# A nanobody interface on a RelE/StbE family toxin

A lysine on one of the target's helices stood out in this site, offering both a positive charge and a long hydrocarbon stem beside a largely nonpolar patch. The target was a bacterial mRNA interferase toxin of the RelE/StbE family, part of a type II toxin-antitoxin system.

Target sequence: MKRKIEYSPGYLRDAKKIAKKYPHLKKSYTELLDKLSNNPFNPTLRTHPLKGNLEGKYACSLTYELRVVFKLYDDIVHLLDIGSHDEVY

Starting nanobody: DVQLVESGGGLVQPGGSLRLSCVASGFTFNKYVMGWVRQAPGKGLEWVSEIDVPGFIGYADSVKGRFAISRDNAKNTLYLQMNRLKPEDTAVYYCARGEVGKSNFDYAGQGTQVTVSS

Structure prediction before any mutation:
Amino acid sequence: MKRKIEYSPGYLRDAKKIAKKYPHLKKSYTELLDKLSNNPFNPTLRTHPLKGNLEGKYACSLTYELRVVFKLYDDIVHLLDIGSHDEVY
Amino acid sequence: DVQLVESGGGLVQPGGSLRLSCVASGFTFNKYVMGWVRQAPGKGLEWVSEIDVPGFIGYADSVKGRFAISRDNAKNTLYLQMNRLKPEDTAVYYCARGEVGKSNFDYAGQGTQVTVSS
Repeated sequence: MKRKIEYSPGYLRDAKKIAKKYPHLKKSYTELLDKLSNNPFNPTLRTHPLKGNLEGKYACSLTYELRVVFKLYDDIVHLLDIGSHDEVY
Repeated sequence: DVQLVESGGGLVQPGGSLRLSCVASGFTFNKYVMGWVRQAPGKGLEWVSEIDVPGFIGYADSVKGRFAISRDNAKNTLYLQMNRLKPEDTAVYYCARGEVGKSNFDYAGQGTQVTVSS
């Protein structure tokens, strides 16, 4: 069952910066959202659970350098942040 | 009701420019992916460009470098700047809306005709 994608305000703020810096990533971004909606654990996403004070959340890869942090509900993928490895962890 | 109203089409010579506008109503514009599709005479629909919620932009190869999509969320308006127009760009251009995380548009407007001819 497909999940809806929802953006947090923090995600949108950071995603706008990424879109401005990397305008060529539209295809990769669309593919990532489609995969997250269909199966957040698709192996190509490299999804992994986060630990410690980020427990209950996941990260996946948009590129080798860029990560998307999200939380899962039964019918929603809630996008929380996007940025480089150092910026999101 | 969802409404998408295109304008700005017309007759232009090869090499010319046009700017299309699409005014949206009946939904929260800034929460949707917006784009342009076109249909040339006797042909199927061709995806032209889209701009998503954070601002990632895609173009069909046939228009890349010549067309520029943009959106103004405060005015609920989508734009397509078309430069260096070719006869092959002759088509009805439709403004379209899609949900985040979906690969398809779910609504399109009535279209605006663009004709590129000597």

Nothing was measured in the laboratory; all structures and effects on binding were computed. Residues are numbered sequentially along each chain, without an antibody numbering scheme.

At the start, binder E50, D52 and F56 met that lysine, target K26, while binder V53, P54 and V100 rested on nearby helix and strand residues. Each round made one swap in the working design, the highest-ranked nanobody up to that point.

## The helical face and the neighbouring strand

The first round, D52Y, put a tyrosine in place of the CDR2 aspartate that lay against target K26 and Y29. The variant ranked far lower than the starting design. The model could not place it reliably, so its contacts were unknown, but a bulky neutral ring may have fitted poorly where a short acid had sat beside the lysine.

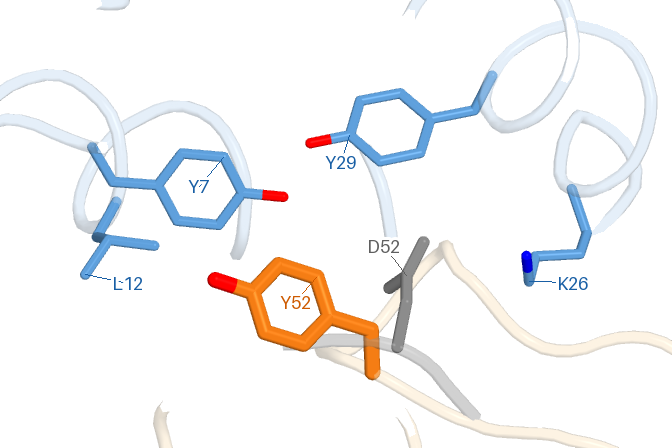
D52Y laid onto the earlier pose, with the old side chain gray, the new one orange, and target Y7, L12, K26 and Y29 blue. Throughout, dashed lines are the polar contacts of just the one model drawn; only those that persist from model to model count as bonds in the text.

G58E added an acidic side chain at a glycine that only grazed target K26. The result was a predicted loss, with no dependable binding geometry. Being near a lysine was apparently not enough to favor an acid, perhaps because space was limited.

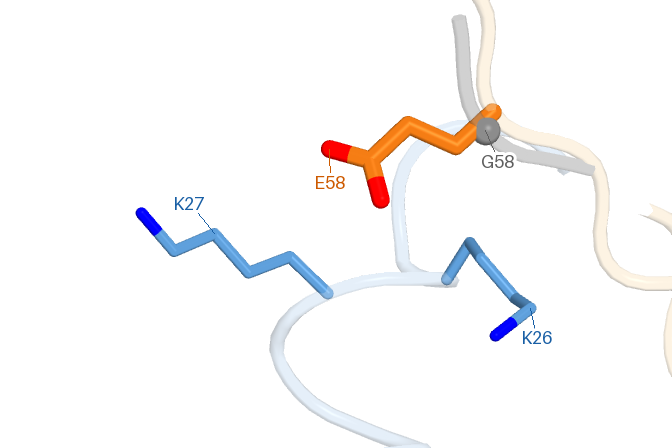
G58E shown with target K26 and K27.

Binder E50 packed against target K26 and formed a salt bridge with it, and E50K reversed its charge. This swap was predicted to destabilize the complex severely. No trustworthy arrangement emerged, plausibly because an attraction had become a repulsion between two lysines.

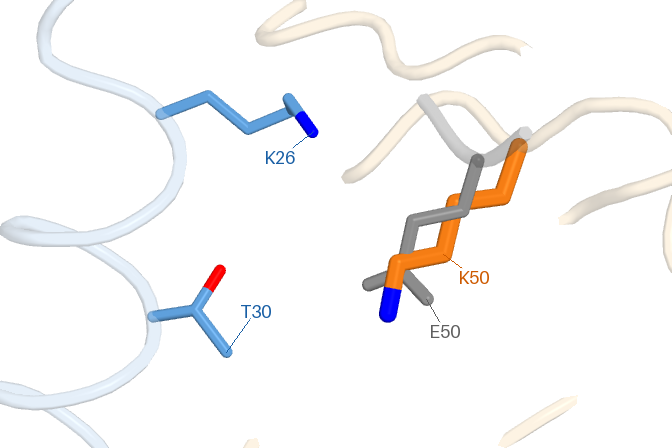
E50K shown with target K26 and T30.

D52N exchanged the aspartate beside target K26 and Y29 for an amide of almost the same shape. By the model, the variant was far less likely to bind. Its placement was uncertain, but with size barely changed, the loss suggested that the negative charge mattered.

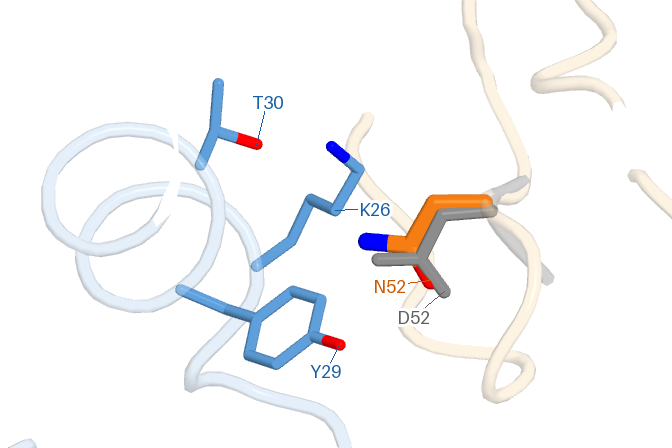
D52N laid onto the earlier pose, with target K26, Y29 and T30.

D52P replaced the same aspartate, still against target K26 and Y29, with proline. The modelled interface deteriorated sharply, leaving no clear pose. Proline also lacks the charge, and its ring may have strained the loop's backbone as well.

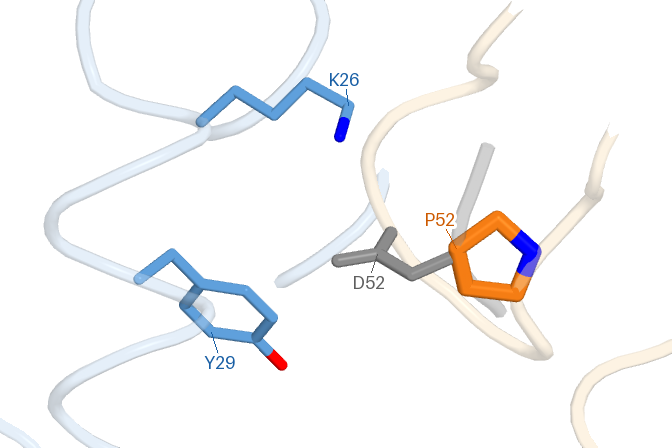
D52P beside target K26 and Y29.

In CDR3, V100W substituted tryptophan for a valine resting on target strand residues I5 and Y7. A large predicted loss followed. The nanobody could not be positioned with confidence, and the indole was probably too big for the space over the strand.

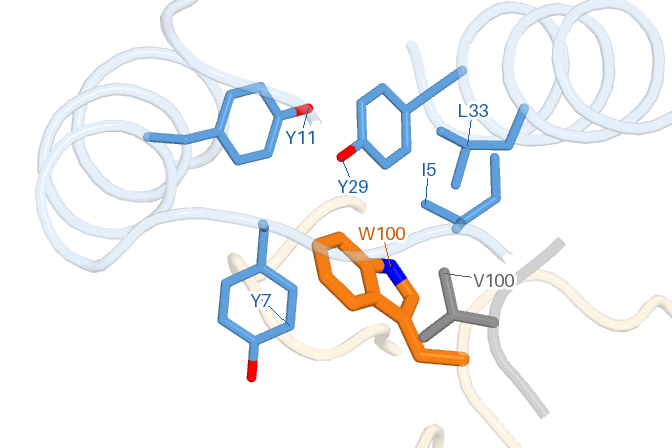
V100W among target I5, Y7, Y11, Y29 and L33.

P54W introduced tryptophan where the binder's proline had nestled against target A15 and Y29. This variant ranked far below the working design. Its contacts could not be established, though crowding between the two helical residues was a reasonable explanation.

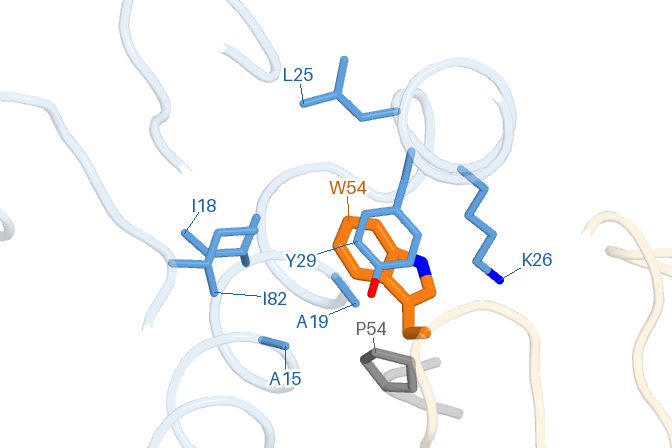
P54W with surrounding target residues, including A15, I18, A19 and Y29.

With E50R, the glutamate that paired with target K26 became arginine. The model judged binding much less likely and settled on no reliable orientation. Both basic residues had now fared badly here, consistent with a need to complement the target lysine's charge.

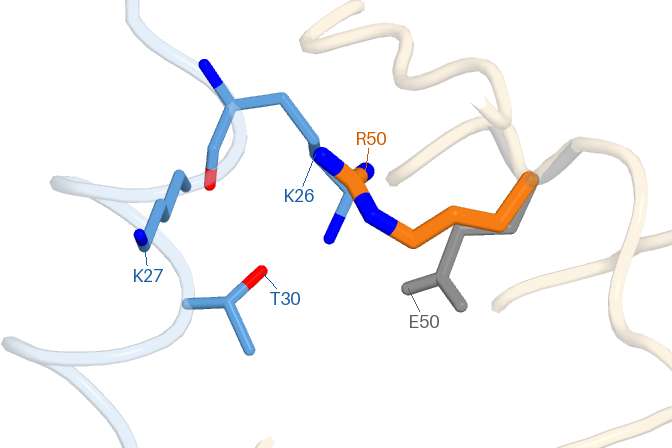
E50R laid onto the earlier pose, with target K26, K27 and T30.

P54A changed the proline touching target A15 and Y29 to alanine. It ranked lower, though the drop was smaller than with tryptophan. The pose was again doubtful; proline may have offered a compact fit and a stiff backbone that neither replacement reproduced.

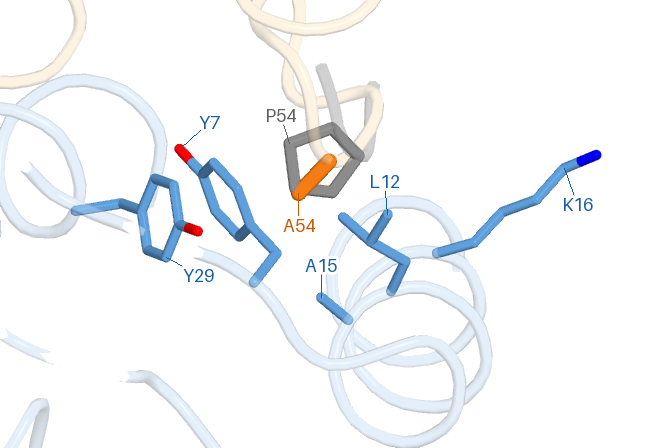
P54A with target Y7, L12, A15, K16 and Y29.

Binder F56 lay among target I18, A19, L25, K26 and Y29, and F56Q turned it into glutamine. The swap was predicted to destabilize the complex greatly. No convincing bound structure remained, presumably because a flexible polar amide could not cover this nonpolar patch as the ring had. The starting nanobody was therefore still the working design.

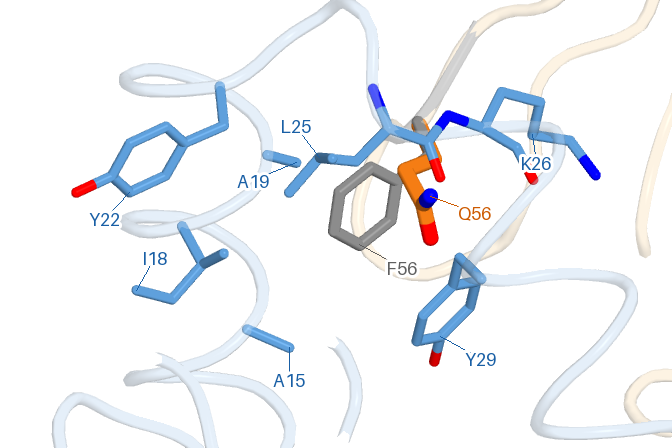
F56Q laid onto the earlier pose, with target residues including I18, A19, L25, K26 and Y29.

## CDR3 and the target's amino-terminal segment

K102R exchanged one basic residue for another at a binder position with no consistent target contact. The variant ranked higher and became the working design. The arginine packed against target K2, bringing two positive charges close, while binder D52 stopped packing on target K26. The broad guanidinium group may have supplied enough contact to outweigh the repulsion, although the contacts did not fully explain the gain.

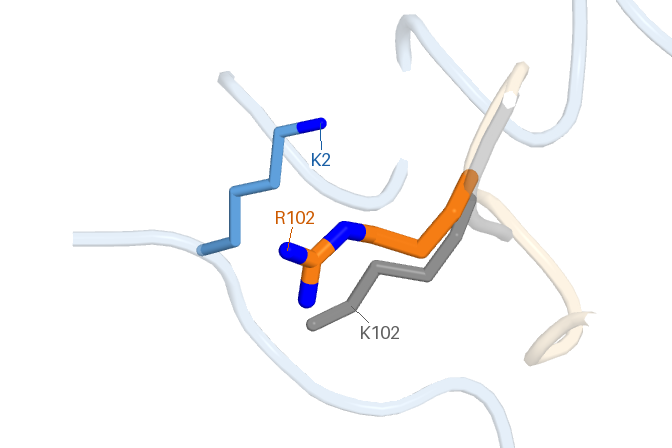
K102R beside target K2.

Binder G101 lightly brushed target K2, I5, L33, D34 and S37, and G101F gave it an aromatic side chain. The modelled interface deteriorated. The ring lay against target D34, but packing was lost between binder V100 and target I5, as was a contact that binder P54 then made with target K16. Binder R102 also no longer held its charge near target K2. The ring seemed to have shifted the nanobody, trading nonpolar contacts for a poorly matched acidic neighbour.

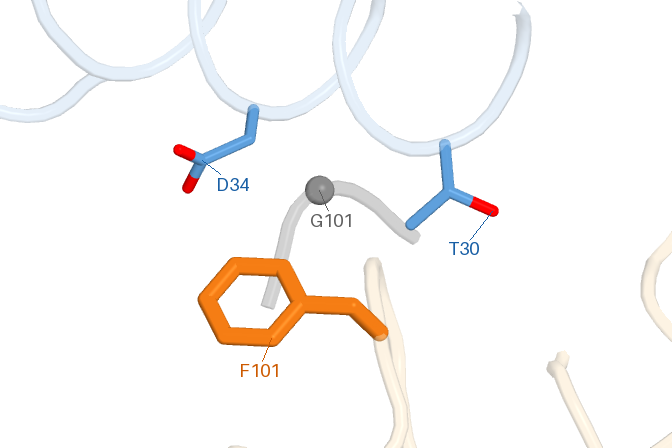
G101F with target T30 and D34, the old binder laid onto the new pose.

V100A shortened the valine that touched target I5 and Y7. This brought a predicted gain, and the swap was carried forward with K102R. Alanine kept the contact with target I5 but not Y7, and binder P54 again ceased to pack on target K16. Fewer contacts could not in themselves explain an improvement, but together with V100W the result suggested a tight space that suited a small residue.

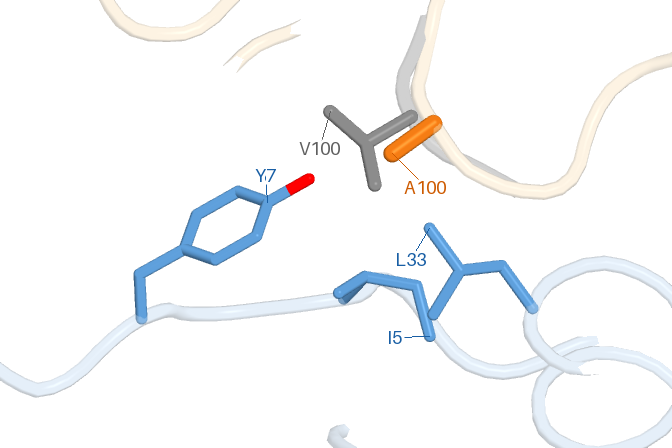
V100A with target I5, Y7 and L33.

## Around target Y7 and L12

V53L lengthened a binder side chain that leaned on target Y7. By the model, the variant was less likely to bind than the working design. Leucine met the same tyrosine, so the contacts offered no explanation; the shorter, beta-branched valine may simply have fitted the loop better.

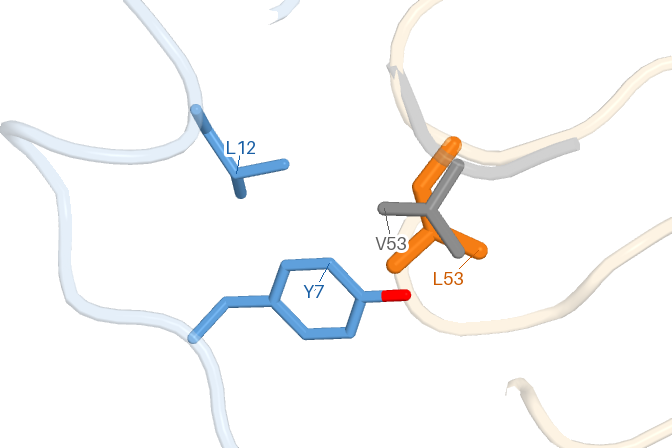
V53L beside target Y7 and L12.

In CDR1, K31L replaced a lysine that barely reached target Y7. The swap was predicted to stabilize the complex and joined K102R and V100A in the working design. Leucine made only glancing contact with target Y7 and L12. An uncharged side chain may have been easier to accommodate at this hydrophobic rim, but such light contact left the reason uncertain.

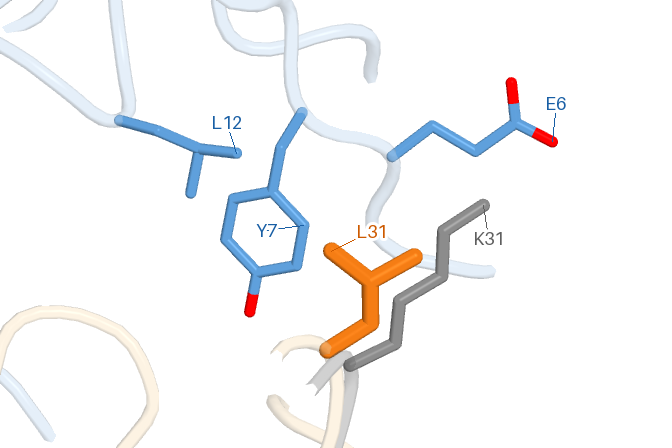
K31L with target E6, Y7 and L12.

## CDR2 against the target's helices

By this stage binder D52 formed a salt bridge with target K26 and packed against target Y29, and D52G removed its side chain. The predicted loss was large, and the binding geometry was unresolved. Tyrosine, asparagine, proline and glycine differ widely in shape, so their shared lack of negative charge was the simplest explanation for all four results.

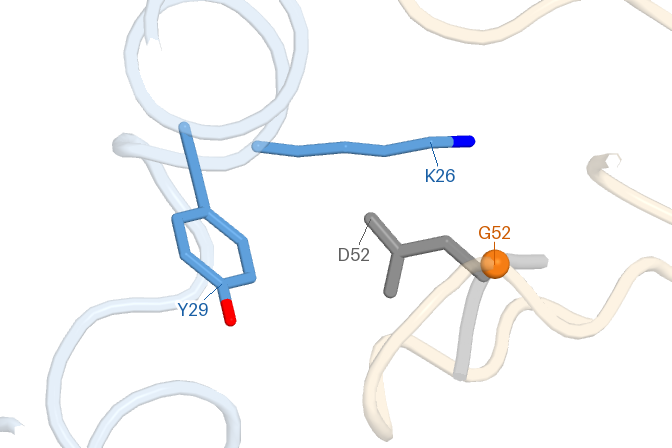
D52G beside target K26 and Y29.

G55I placed a branched hydrophobic residue at a glycine that just touched target A19. The variant ranked far lower, and the model found no secure placement for it. Isoleucine may have collided with the helix or prevented a backbone turn that glycine allowed.

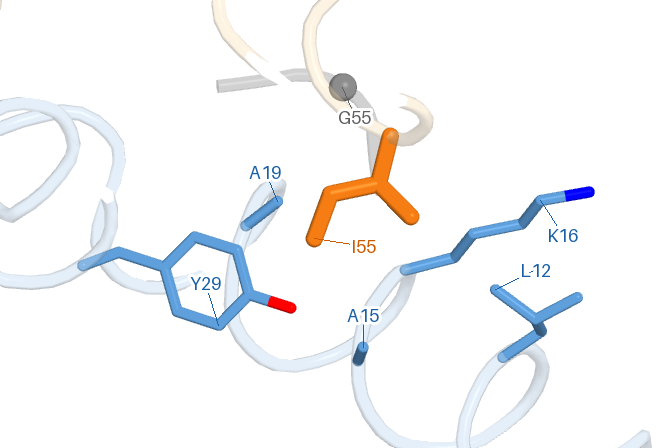
G55I with target L12, A15, K16, A19 and Y29.

F56T put threonine in place of the ring that contacted target I18, A19, L25, K26 and Y29. The modelled interface deteriorated severely, and no new contacts could be assigned with confidence. Like glutamine, threonine probably offered too little nonpolar surface for this patch.

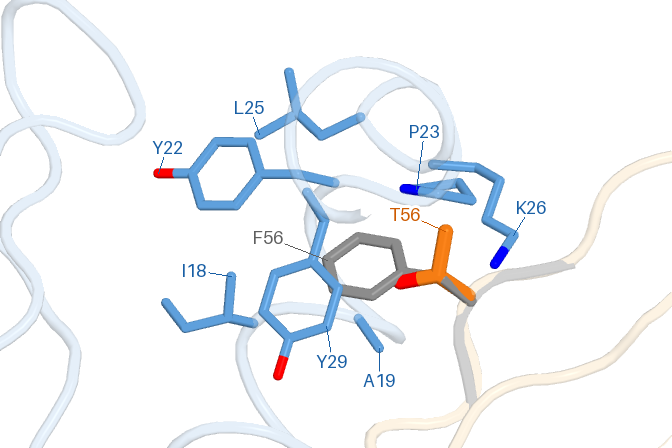
F56T laid onto the earlier pose, with target residues including I18, A19, L25, K26 and Y29.

## The interface as a whole

The best design carried K31L, V100A and K102R. It ranked far higher than the start, and its interface was predicted with confidence.

Final nanobody: DVQLVESGGGLVQPGGSLRLSCVASGFTFNLYVMGWVRQAPGKGLEWVSEIDVPGFIGYADSVKGRFAISRDNAKNTLYLQMNRLKPEDTAVYYCARGEAGRSNFDYAGQGTQVTVSS

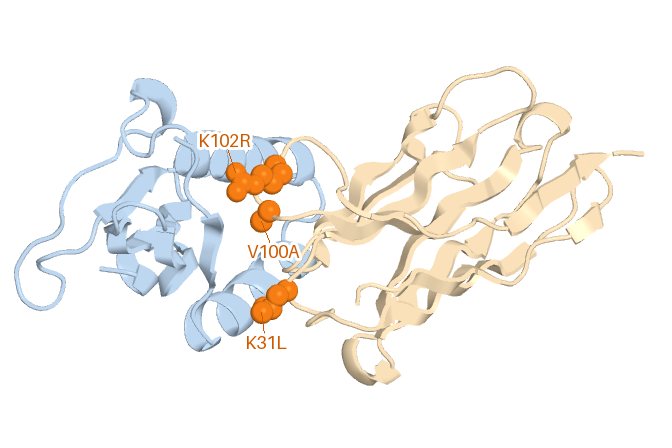
The whole final complex, with the target pale blue, the binder pale orange and the side chains that differ from the start as orange spheres.

Against the target's helical face, the predictions favored acids at binder positions 50 and 52, both salt-bridged to target K26 in the final model. They also favored phenylalanine at 56, covering target I18, A19, L25, K26 and Y29. The intervening loop did best with compact residues: valine at 53 against target Y7, proline at 54 against target A15 and Y29, and glycine at 55.

Toward the strand and amino terminus, the model preferred a small alanine at binder position 100 against target I5, and glycine at 101, whose backbone hydrogen-bonded to target K2 in the final complex. Arginine at 102 and leucine at 31 each ranked above lysine.

The predictions argued against a positive charge at binder position 50, loss of the acid at 52, a polar replacement for the ring at 56, and either alanine or tryptophan at 54. They also disfavored the larger side chains tried at 53, 55, 58, 100 and 101, which suggested a closely fitted surface with little room for added bulk.